# A helical minibinder against pyruvate carboxylase

The starting design is a 70-residue minibinder that lays two helices across a pyruvate carboxylase sequence from the Bacteroidota/Chlorobiota group. Both helices rest mainly on hydrophobic side chains of the target's strands, with salt bridges around the margins. All structures and outcomes here are computed predictions, with no binding measured.

Target sequence: MSGDRVVLPQTDASLMDASDGQVYRALVDDRAFDIAIQDDQLVVDGEAKDYTFEVLREGYVSMIVDGASVPVSVEPTGKDTLRVTIDGRRTEVQVKDERDLLVEEFGLGEEAVAGGEVRAPMPGLVLDLLVEVGDEVAVDEGLLVLEAMKMENELKAPSGGVVQAIYAASGDAVDKDALLIKIEAA

Starting design: SEEDEEEAEEVKRKMRRLQALLAFLVKRYMENGMDFSEENMKLLRAIGKATLRIMRYYRRYERLLRRIRQ

Structure prediction before any mutation:
């Protein structure tokens, strides 16, 4: 690790090219929030906000949210502790990087399948569709990316076949067991 | 390489999504008055984790760009 300054990627227009109104469902503990980025605006639960984001150095970022400049720094201070400083206000928090906060509890189930139905294993946000109707897919081929608990989960084909229907779109929030994709055996 | 370029684009997408999440969490924390309520302490933990993960993606992205330029 070089120890040099962190390169700041957010000044490049390429970081802003997801202007098609993608929606994320952020899961913070037991609460879900709908977050979208549209034309460099943060939209939270349908309310548009202006924001900018700049990494100043390791663990230290600056944001402008609703016209207010907010410096944020985060520093590990022990095995399970972080020092979080927001707008000059420093707070130590205990964070367990344990199983109850890990992605392993989300998106791990694969259903034993009668036919080629692909359902959401948990509530989440559809981040990306990797196939289109009419595509031929193999077993375990990636079909879509679902975000739950701040982790991306790639859902895979349970069987080979042809994509018959897609019931979800990028940016959709889906519930557990929602039907997302139907695959027809050849 | 083409594989490195594809990975760099994916890391950038993941990083942008995390940046949006971080902005939301910070906004909510400030709207709550930045007190020591249980909700705010949960927000601070999420803010800390999101920030550190953004930094990991940021370093990975930089490393990929250096390899691509070689």
């Amino acid at each position: 690790m070089s120890g040099d300054r962190v390169v700041l990627p957010q000044t490049d227009a390429s970081l802003m090219d997801a202007s098609d109104g993608q929606v994320y469902r952020a899961l913070v503990d037991d609460r879900a929030f709908d977050i979208a980025i549209q034309d460099d605006q943060l939209v939270v639960d349908g309310e548009a906000k202006d924001y900018t984001f700049e990494v100043l150095r390791e663990g230290y970022v600056s944001m402008i949210v609703d016209g207010a400049s907010v410096p944020v720094s985060v520093e590990p201070t022990g095995k399970d502790t972080l020092r979080v400083t927001i707008d000059g206000r420093r707070t130590e928090v205990q964070v367990k990087d344990e199983r109850d906060l890990l992605v392993e509890e989300f998106g791990l189930g694969e259903e034993a399948v009668a036919g080629g139905e692909v359902r959401a294993p948990m509530p989440g946000l559809v981040l990306d569709l990797l196939v289109e109707v009419g595509d031929e897919v193999a077993v375990d081929e990636g079909l879509l990316v679902l975000e739950a608990m701040k982790m991306e989960n790639e859902l895979k084909a349970p069987s080979g076949g042809v994509v018959q229907a897609i019931y979800a779109a990028s940016g959709d929030a889906v519930d557990k067991d929602a039907l997302l994709i139907k695959i027809e055996a050849a | 390489s083409e594989e490195d370029e594809e990975e760099a684009e994916e890391v950038k997408r993941k990083m942008r999504r995390l940046q949006a999440l971080l902005a939301f969490l910070v906004k909510r924390y400030m709207e709550n008055g930045m007190d020591f309520s249980e909700e705010n302490m949960k927000l601070l933990r999420a803010i800390g984790k999101a920030t550190l993960r953004i930094m990991r993606y940021y370093r990975r992205y930089e490393r990929l760009l250096r390899r691509i330029r070689q």

Each candidate makes several swaps in the baseline, the best design so far. Swaps always refer to binder residues.

## The strand surface under helix 2

The predicted effect of Ala50→Val, Thr51→Phe and Tyr58→Arg is stronger binding. Binder Thr51 reaches only target Val74, whereas the phenylalanine spreads over Gly59, Val61, Val72, Ser73 and Val74, a largely nonpolar patch suited to a ring. Binder Arg58 stays against target Val55 and adds a salt bridge to Glu58; position 50 has no steady contact either way. The pose shifts, and no single swap can be credited. This candidate becomes the baseline.

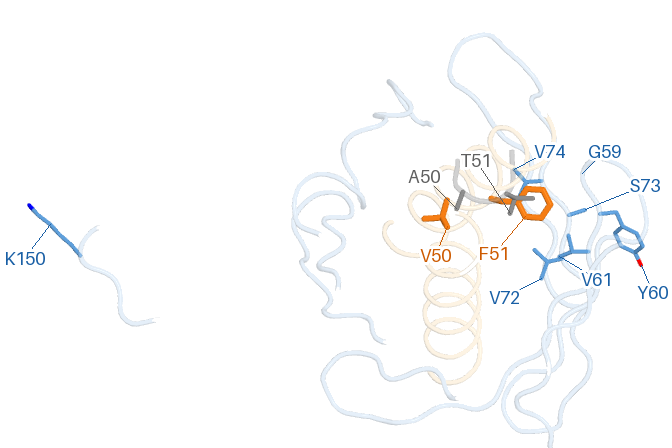
Thr51→Phe and Ala50→Val near target Val61, Val72 and Val74, with old side chains gray, new ones orange and target residues blue. Only one of the repeated predictions is pictured each time, with dashes for its possible hydrogen bonds; a bond that most other predictions lack is treated as absent in the text.

What Leu21→Met, Glu39→Leu and Leu52→Glu are predicted to do to binding is weaken it greatly, and no reliable pose emerges. In the baseline, binder Leu21 lies against target Phe33 and Ile35, binder Glu39 pairs with target Arg31, and binder Leu52 covers target Val74 and Leu82. A charge against that last hydrophobic pair is a plausible cause. The baseline stands.

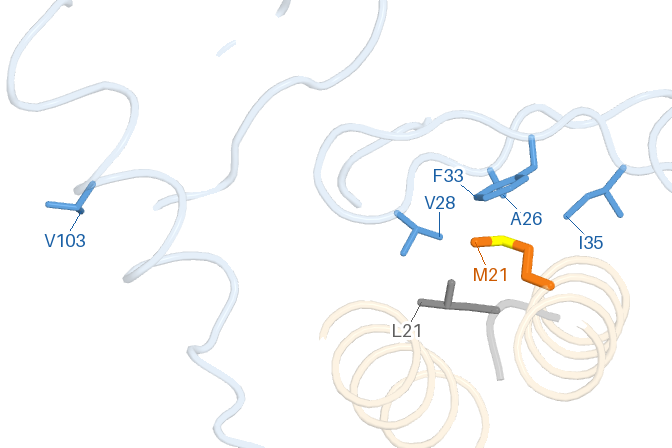
Leu21→Met beside target Val28, Phe33 and Ile35.

Carrying Lys27→Ser, Lys42→Gln and Leu52→Met, the modelled complex appears more stable than the baseline. Serine in helix 1 gives up a salt bridge to target Asp66 but removes a positive charge from beside target Lys49. Binder Met52 keeps target Val74 and Leu82 and extends to Pro76, while position 42 only grazes the target before and after. Less repulsion and wider nonpolar contact may both help. The pose shifts, and all three swaps are kept.

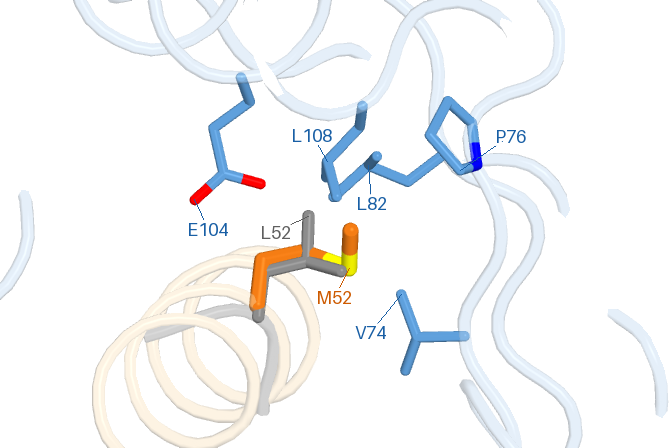
Leu52→Met near target Val74, Pro76 and Leu82, with the old binder superimposed on the new pose.

## Nonpolar positions on both helices

The expected effect of Leu25→Arg, Ala46→Asp and Gly48→Asn is much weaker binding, with no dependable placement of the binder. Before the swaps, binder Leu25 meets target Phe33, binder Ala46 meets target Val28, and binder Gly48 sits just off target Val74, Leu82 and Val84. Each swap points a polar group at a nonpolar surface, probably shedding water without finding a partner. None is kept.

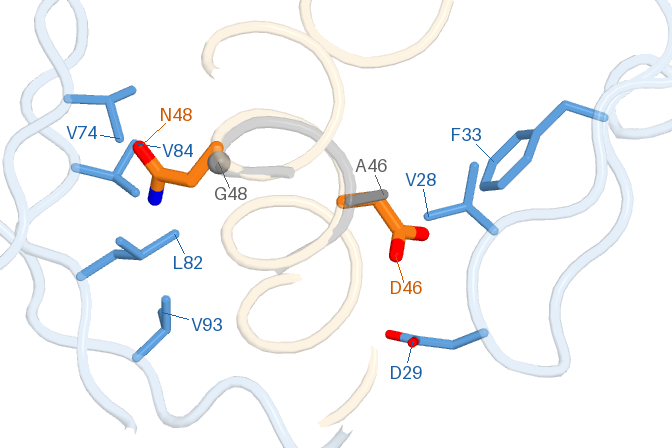
Gly48→Asn and Ala46→Asp near target Val28, Leu82 and Val84, with the variant overlaid on the earlier pose.

Leu25→Val, Val26→Asp and Arg66→Glu are predicted to weaken binding sharply, again leaving the pose uncertain. Binder Arg66 has no steady contact to lose, and valine shortens the side chain facing target Phe33. Binder Val26 rests against target Ile86, so a carboxylate on that hydrophobic contact is the likeliest problem. The baseline is unchanged.

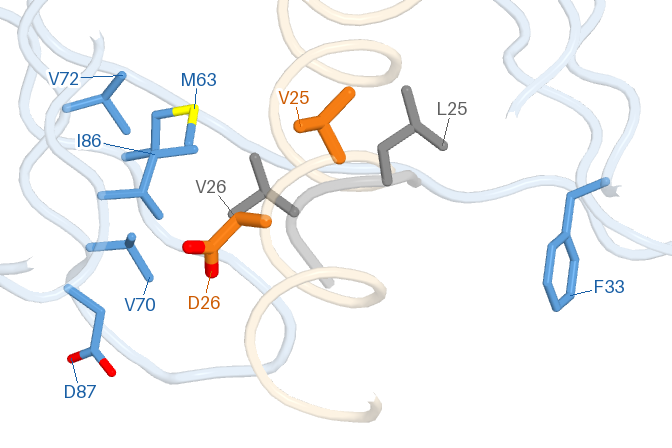
Val26→Asp and Leu25→Val near target Phe33, Val70 and Ile86.

## Helix 2 and the outer contacts

Carrying Arg16→Glu, Phe51→Thr and Arg67→Lys, the predicted complex appears about as stable as the baseline, which is retained. Binder position 16 loses its salt bridge to target Asp40, position 51 retreats to target Val74 alone, and position 67 stays clear of the interface. Binder Met55 regains target Val55 and Glu58, which may compensate. The ring at 51 thus seems dispensable in this setting.

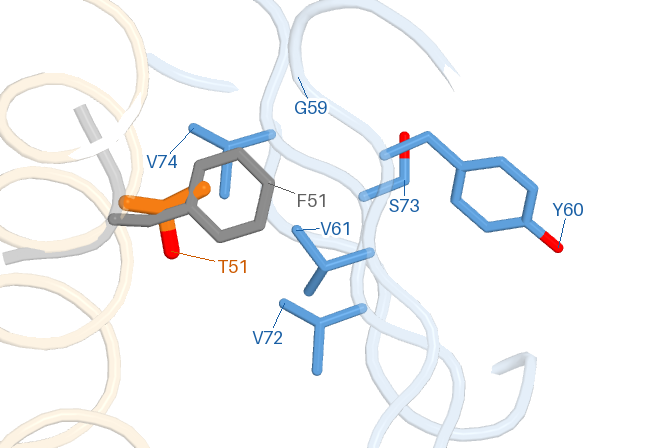
Phe51→Thr beside target Val61, Val72 and Val74.

The computed effect of Met52→Val, Arg56→Asn and Arg60→Glu is that binding gets neither stronger nor weaker. Valine retains target Leu82 but no longer reaches Val74 or Pro76, and binder positions 56 and 60 have no steady contact before or after. A smaller nonpolar side chain at 52 seems tolerated. The baseline stays.

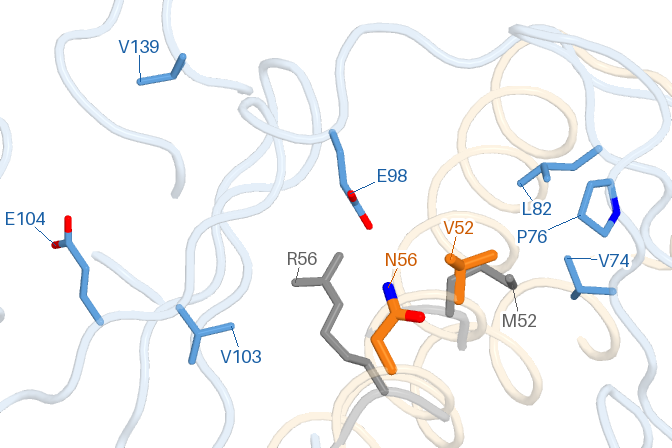
Met52→Val and Arg56→Asn, with target Val74, Pro76, Leu82 and Glu98.

What Arg53→Ala, Arg56→Gly and Arg66→Lys do to predicted binding is leave it essentially as is. Binder position 53 trades a glancing contact with target Asp100 for one with Leu101, and the other two remain off the target. These arginines appear to contribute little in this pose, and the swaps are not adopted.

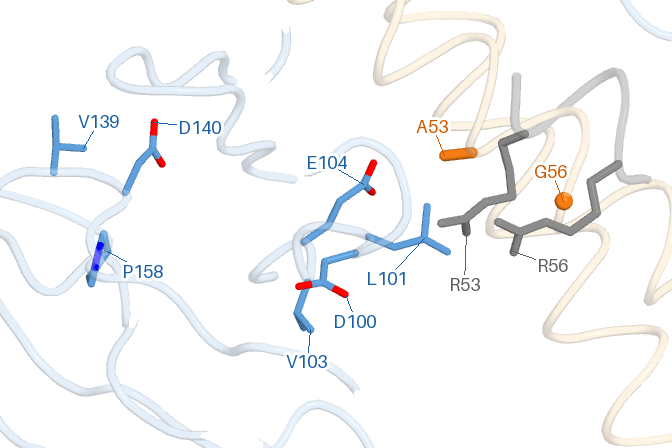
Arg56→Gly and Arg53→Ala near target Asp100, Leu101 and Glu104.

## Helix 1 and its surroundings

Carrying Arg16→Lys, Leu21→Phe and Gly48→Ala, the modelled complex appears more stable than the baseline. Binder position 16 exchanges its salt bridge to target Asp40 for a backbone hydrogen bond with Tyr51. Binder position 21 keeps target Phe33 and moves from Ala26 and Ile35 to Val28 and Val44, another hydrophobic setting. On helix 2, Ala48 settles against target Leu82, which glycine only brushes, and alanine also generally favors a helix. Binder Ser27 gains a hydrogen bond to target Lys49. The swaps share the credit and form the new baseline.

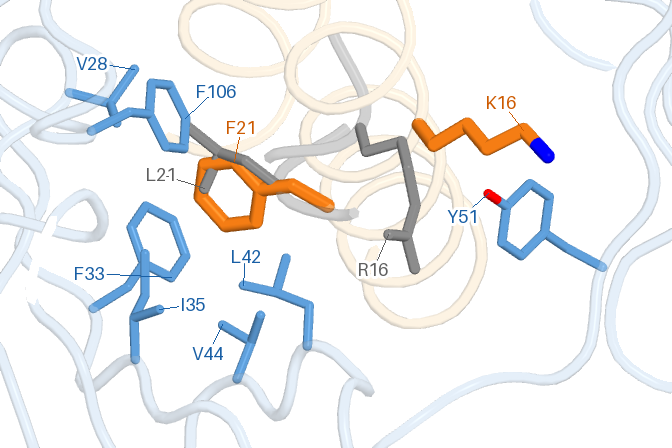
Leu21→Phe and Arg16→Lys among target Val28, Phe33, Val44 and Tyr51.

The predicted effect of Ser27→Glu, Met30→Leu and Arg56→Lys is weaker binding. Binder Ser27 hydrogen-bonds to both target Lys49 and Asp66; glutamate forms a salt bridge with the first but brings a like charge near the second. Position 30 keeps target Val70, while position 56 loses the salt bridge to target Glu98 present in this baseline. That loss, the repulsion or the rearranged helix 1 contacts could be responsible. The candidate is set aside.

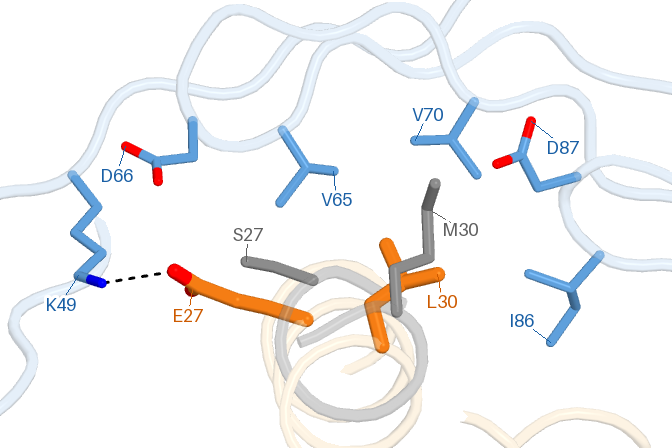
Ser27→Glu and Met30→Leu near target Lys49, Asp66 and Val70.

Arg17→Phe, Ala23→Phe and Glu31→Gln leave predicted binding about where it is. Binder position 17 moves from target Ile37 to Tyr24, Ile35 and Val103, and position 23 adds target Leu42, Met63 and Val65 to Tyr51. Binder Gln31 loses both the attraction to target Lys49 and the repulsion from Asp66. The pose shifts and binder Lys16 and Gln19 leave target Tyr51, perhaps cancelling the added hydrophobic contact. The baseline holds.

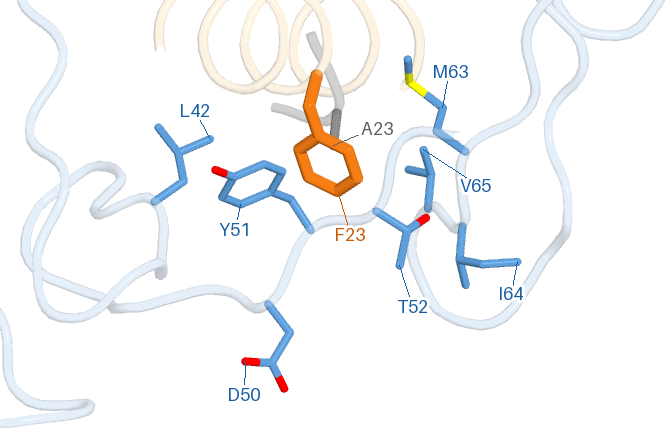
Ala23→Phe beside target Leu42, Tyr51, Met63 and Val65.

## The central contacts and their charged rim

Carrying Gln42→Glu, Phe51→Val and Arg53→Lys, the predicted complex appears less stable than the baseline. Binder position 42 trades contact with target Asp30 for a salt bridge to Arg31, and Lys53, where arginine makes only light contact, hydrogen-bonds to the backbone of target Leu101. Valine at 51 keeps only target Gly59 and Val74. Reduced coverage may matter, but threonine is tolerated there in an earlier candidate, so the loss of helix 1 contacts with target Tyr51 may also contribute. The swaps are dropped.

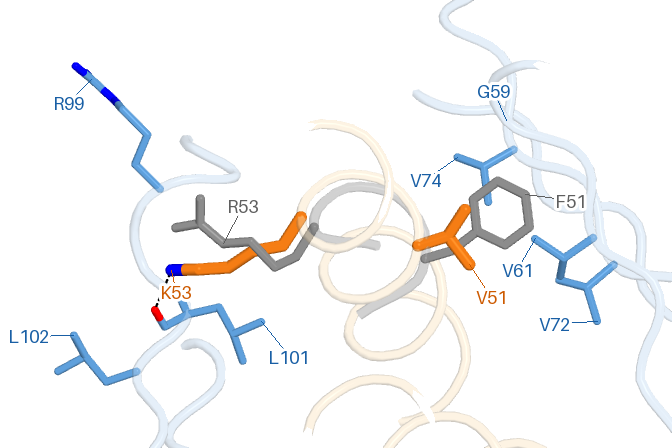
Phe51→Val and Arg53→Lys, with target Val61, Val72, Val74 and Leu101.

The expected effect of Leu25→Gln, Gln42→Arg and Leu44→Asn is no real change in binding. Binder position 25 leaves target Phe33, and position 44 keeps target Thr91 but loses Val84 and Val93. Binder Arg42 moves from target Asp30 to Gln10 and a salt bridge with Asp29. The pose shifts, and binder Arg17 pairs with target Asp20, so new polar contacts may offset the nonpolar losses. The baseline remains.

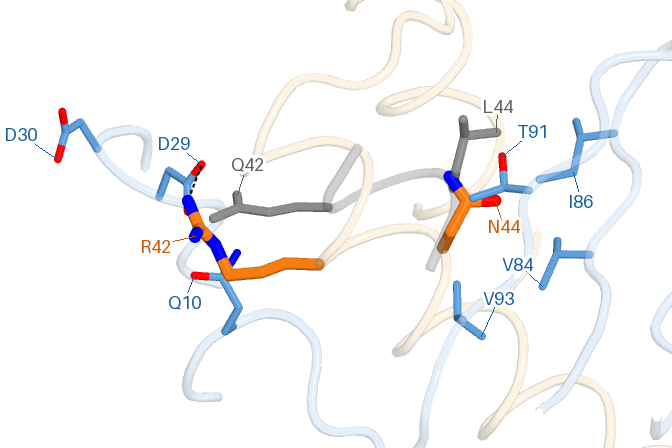
Leu44→Asn and Gln42→Arg near target Asp29, Val84, Thr91 and Val93.

What Gln19→Asn, Lys49→Arg and Phe51→Tyr are expected to do to binding is weaken it greatly. Binder Asn19 keeps target Phe53 but loses Tyr51. Binder Arg49 retains target Val95 while losing Val28, Leu101 and the salt bridge to Asp29. The new tyrosine covers much the same patch as phenylalanine and hydrogen-bonds to the backbone of target Gly59. The losses at 19 and 49 may explain the result, though a poorly accommodated hydroxyl could too. None is carried forward.

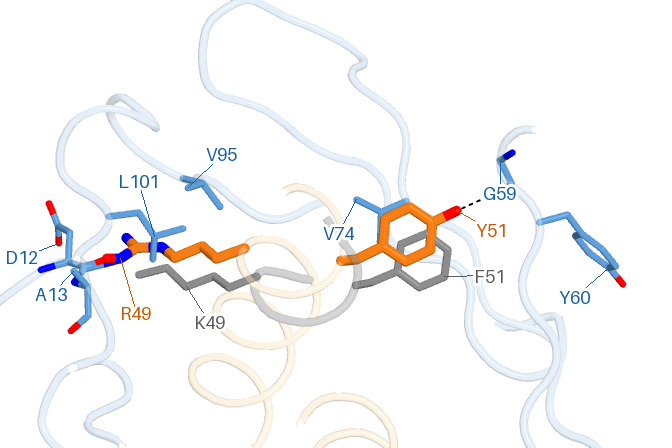
Phe51→Tyr and Lys49→Arg near target Gly59, Val74, Val95 and Leu101.

Carrying Arg17→Asn, Leu22→Lys and Met41→Leu, the modelled complex appears far less stable than the baseline and has no trustworthy pose. In the baseline, binder Arg17 contacts target Ile37, binder Leu22 target Met63, and binder Met41 target Thr91. Lysine against the nonpolar methionine is the most plausible culprit, although it is not tested alone. The baseline is retained.

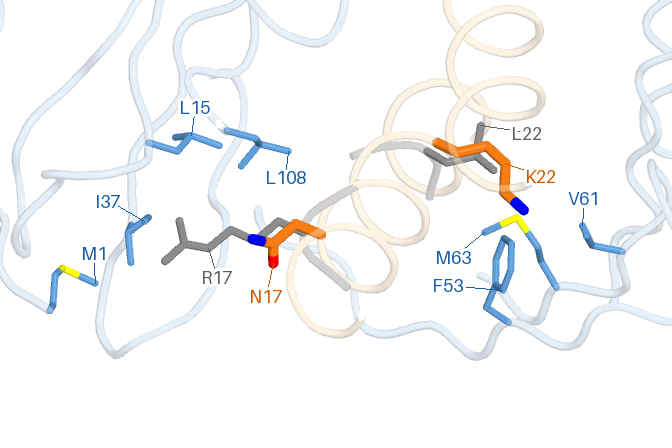
Arg17→Asn and Leu22→Lys near target Ile37, Phe53 and Met63, with the variant overlaid on the earlier pose.

## What the target wants

The best design carries Arg16→Lys, Leu21→Phe, Lys27→Ser, Lys42→Gln, Gly48→Ala, Ala50→Val, Thr51→Phe, Leu52→Met and Tyr58→Arg. It is predicted to bind far better than the start, with a confidently modelled interface.

Final design: SEEDEEEAEEVKRKMKRLQAFLAFLVSRYMENGMDFSEENMQLLRAIAKVFMRIMRYRRRYERLLRRIRQ

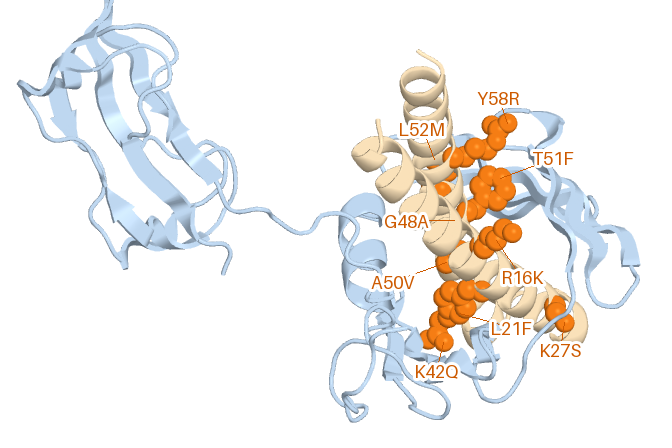
The final complex, with the target pale blue, the binder pale orange and side chains that differ from the start as orange spheres.

The predictions favor a hydrophobic face on both helices. On helix 1, binder Phe21 and Phe24 cover target Phe33 and Val44, and binder Leu22 meets target Met63. On helix 2, they favor a small Ala48 against target Leu82, a nonpolar residue at 52, and phenylalanine at 51 over target Val61, Val72 and Val74, although threonine is tolerated in one combination.

At the rim, the preferred design places a small, neutral Ser27 between target Lys49 and Asp66, and keeps binder Gln19 against target Tyr51 and Phe53. Binder Arg45 and Lys49 combine contact with target Val95 and salt bridges to Asp29. Binder positions 60, 66 and 67 make no steady contact and appear open to substitution.

The predictions argue mainly against charge on the hydrophobic face. Every candidate with a charged residue at binder position 22, 25, 26, 46 or 52 loses its reliable pose, whereas neutral polar residues at 25 and 44 are tolerated together. Because swaps always come in groups, these preferences are inferences.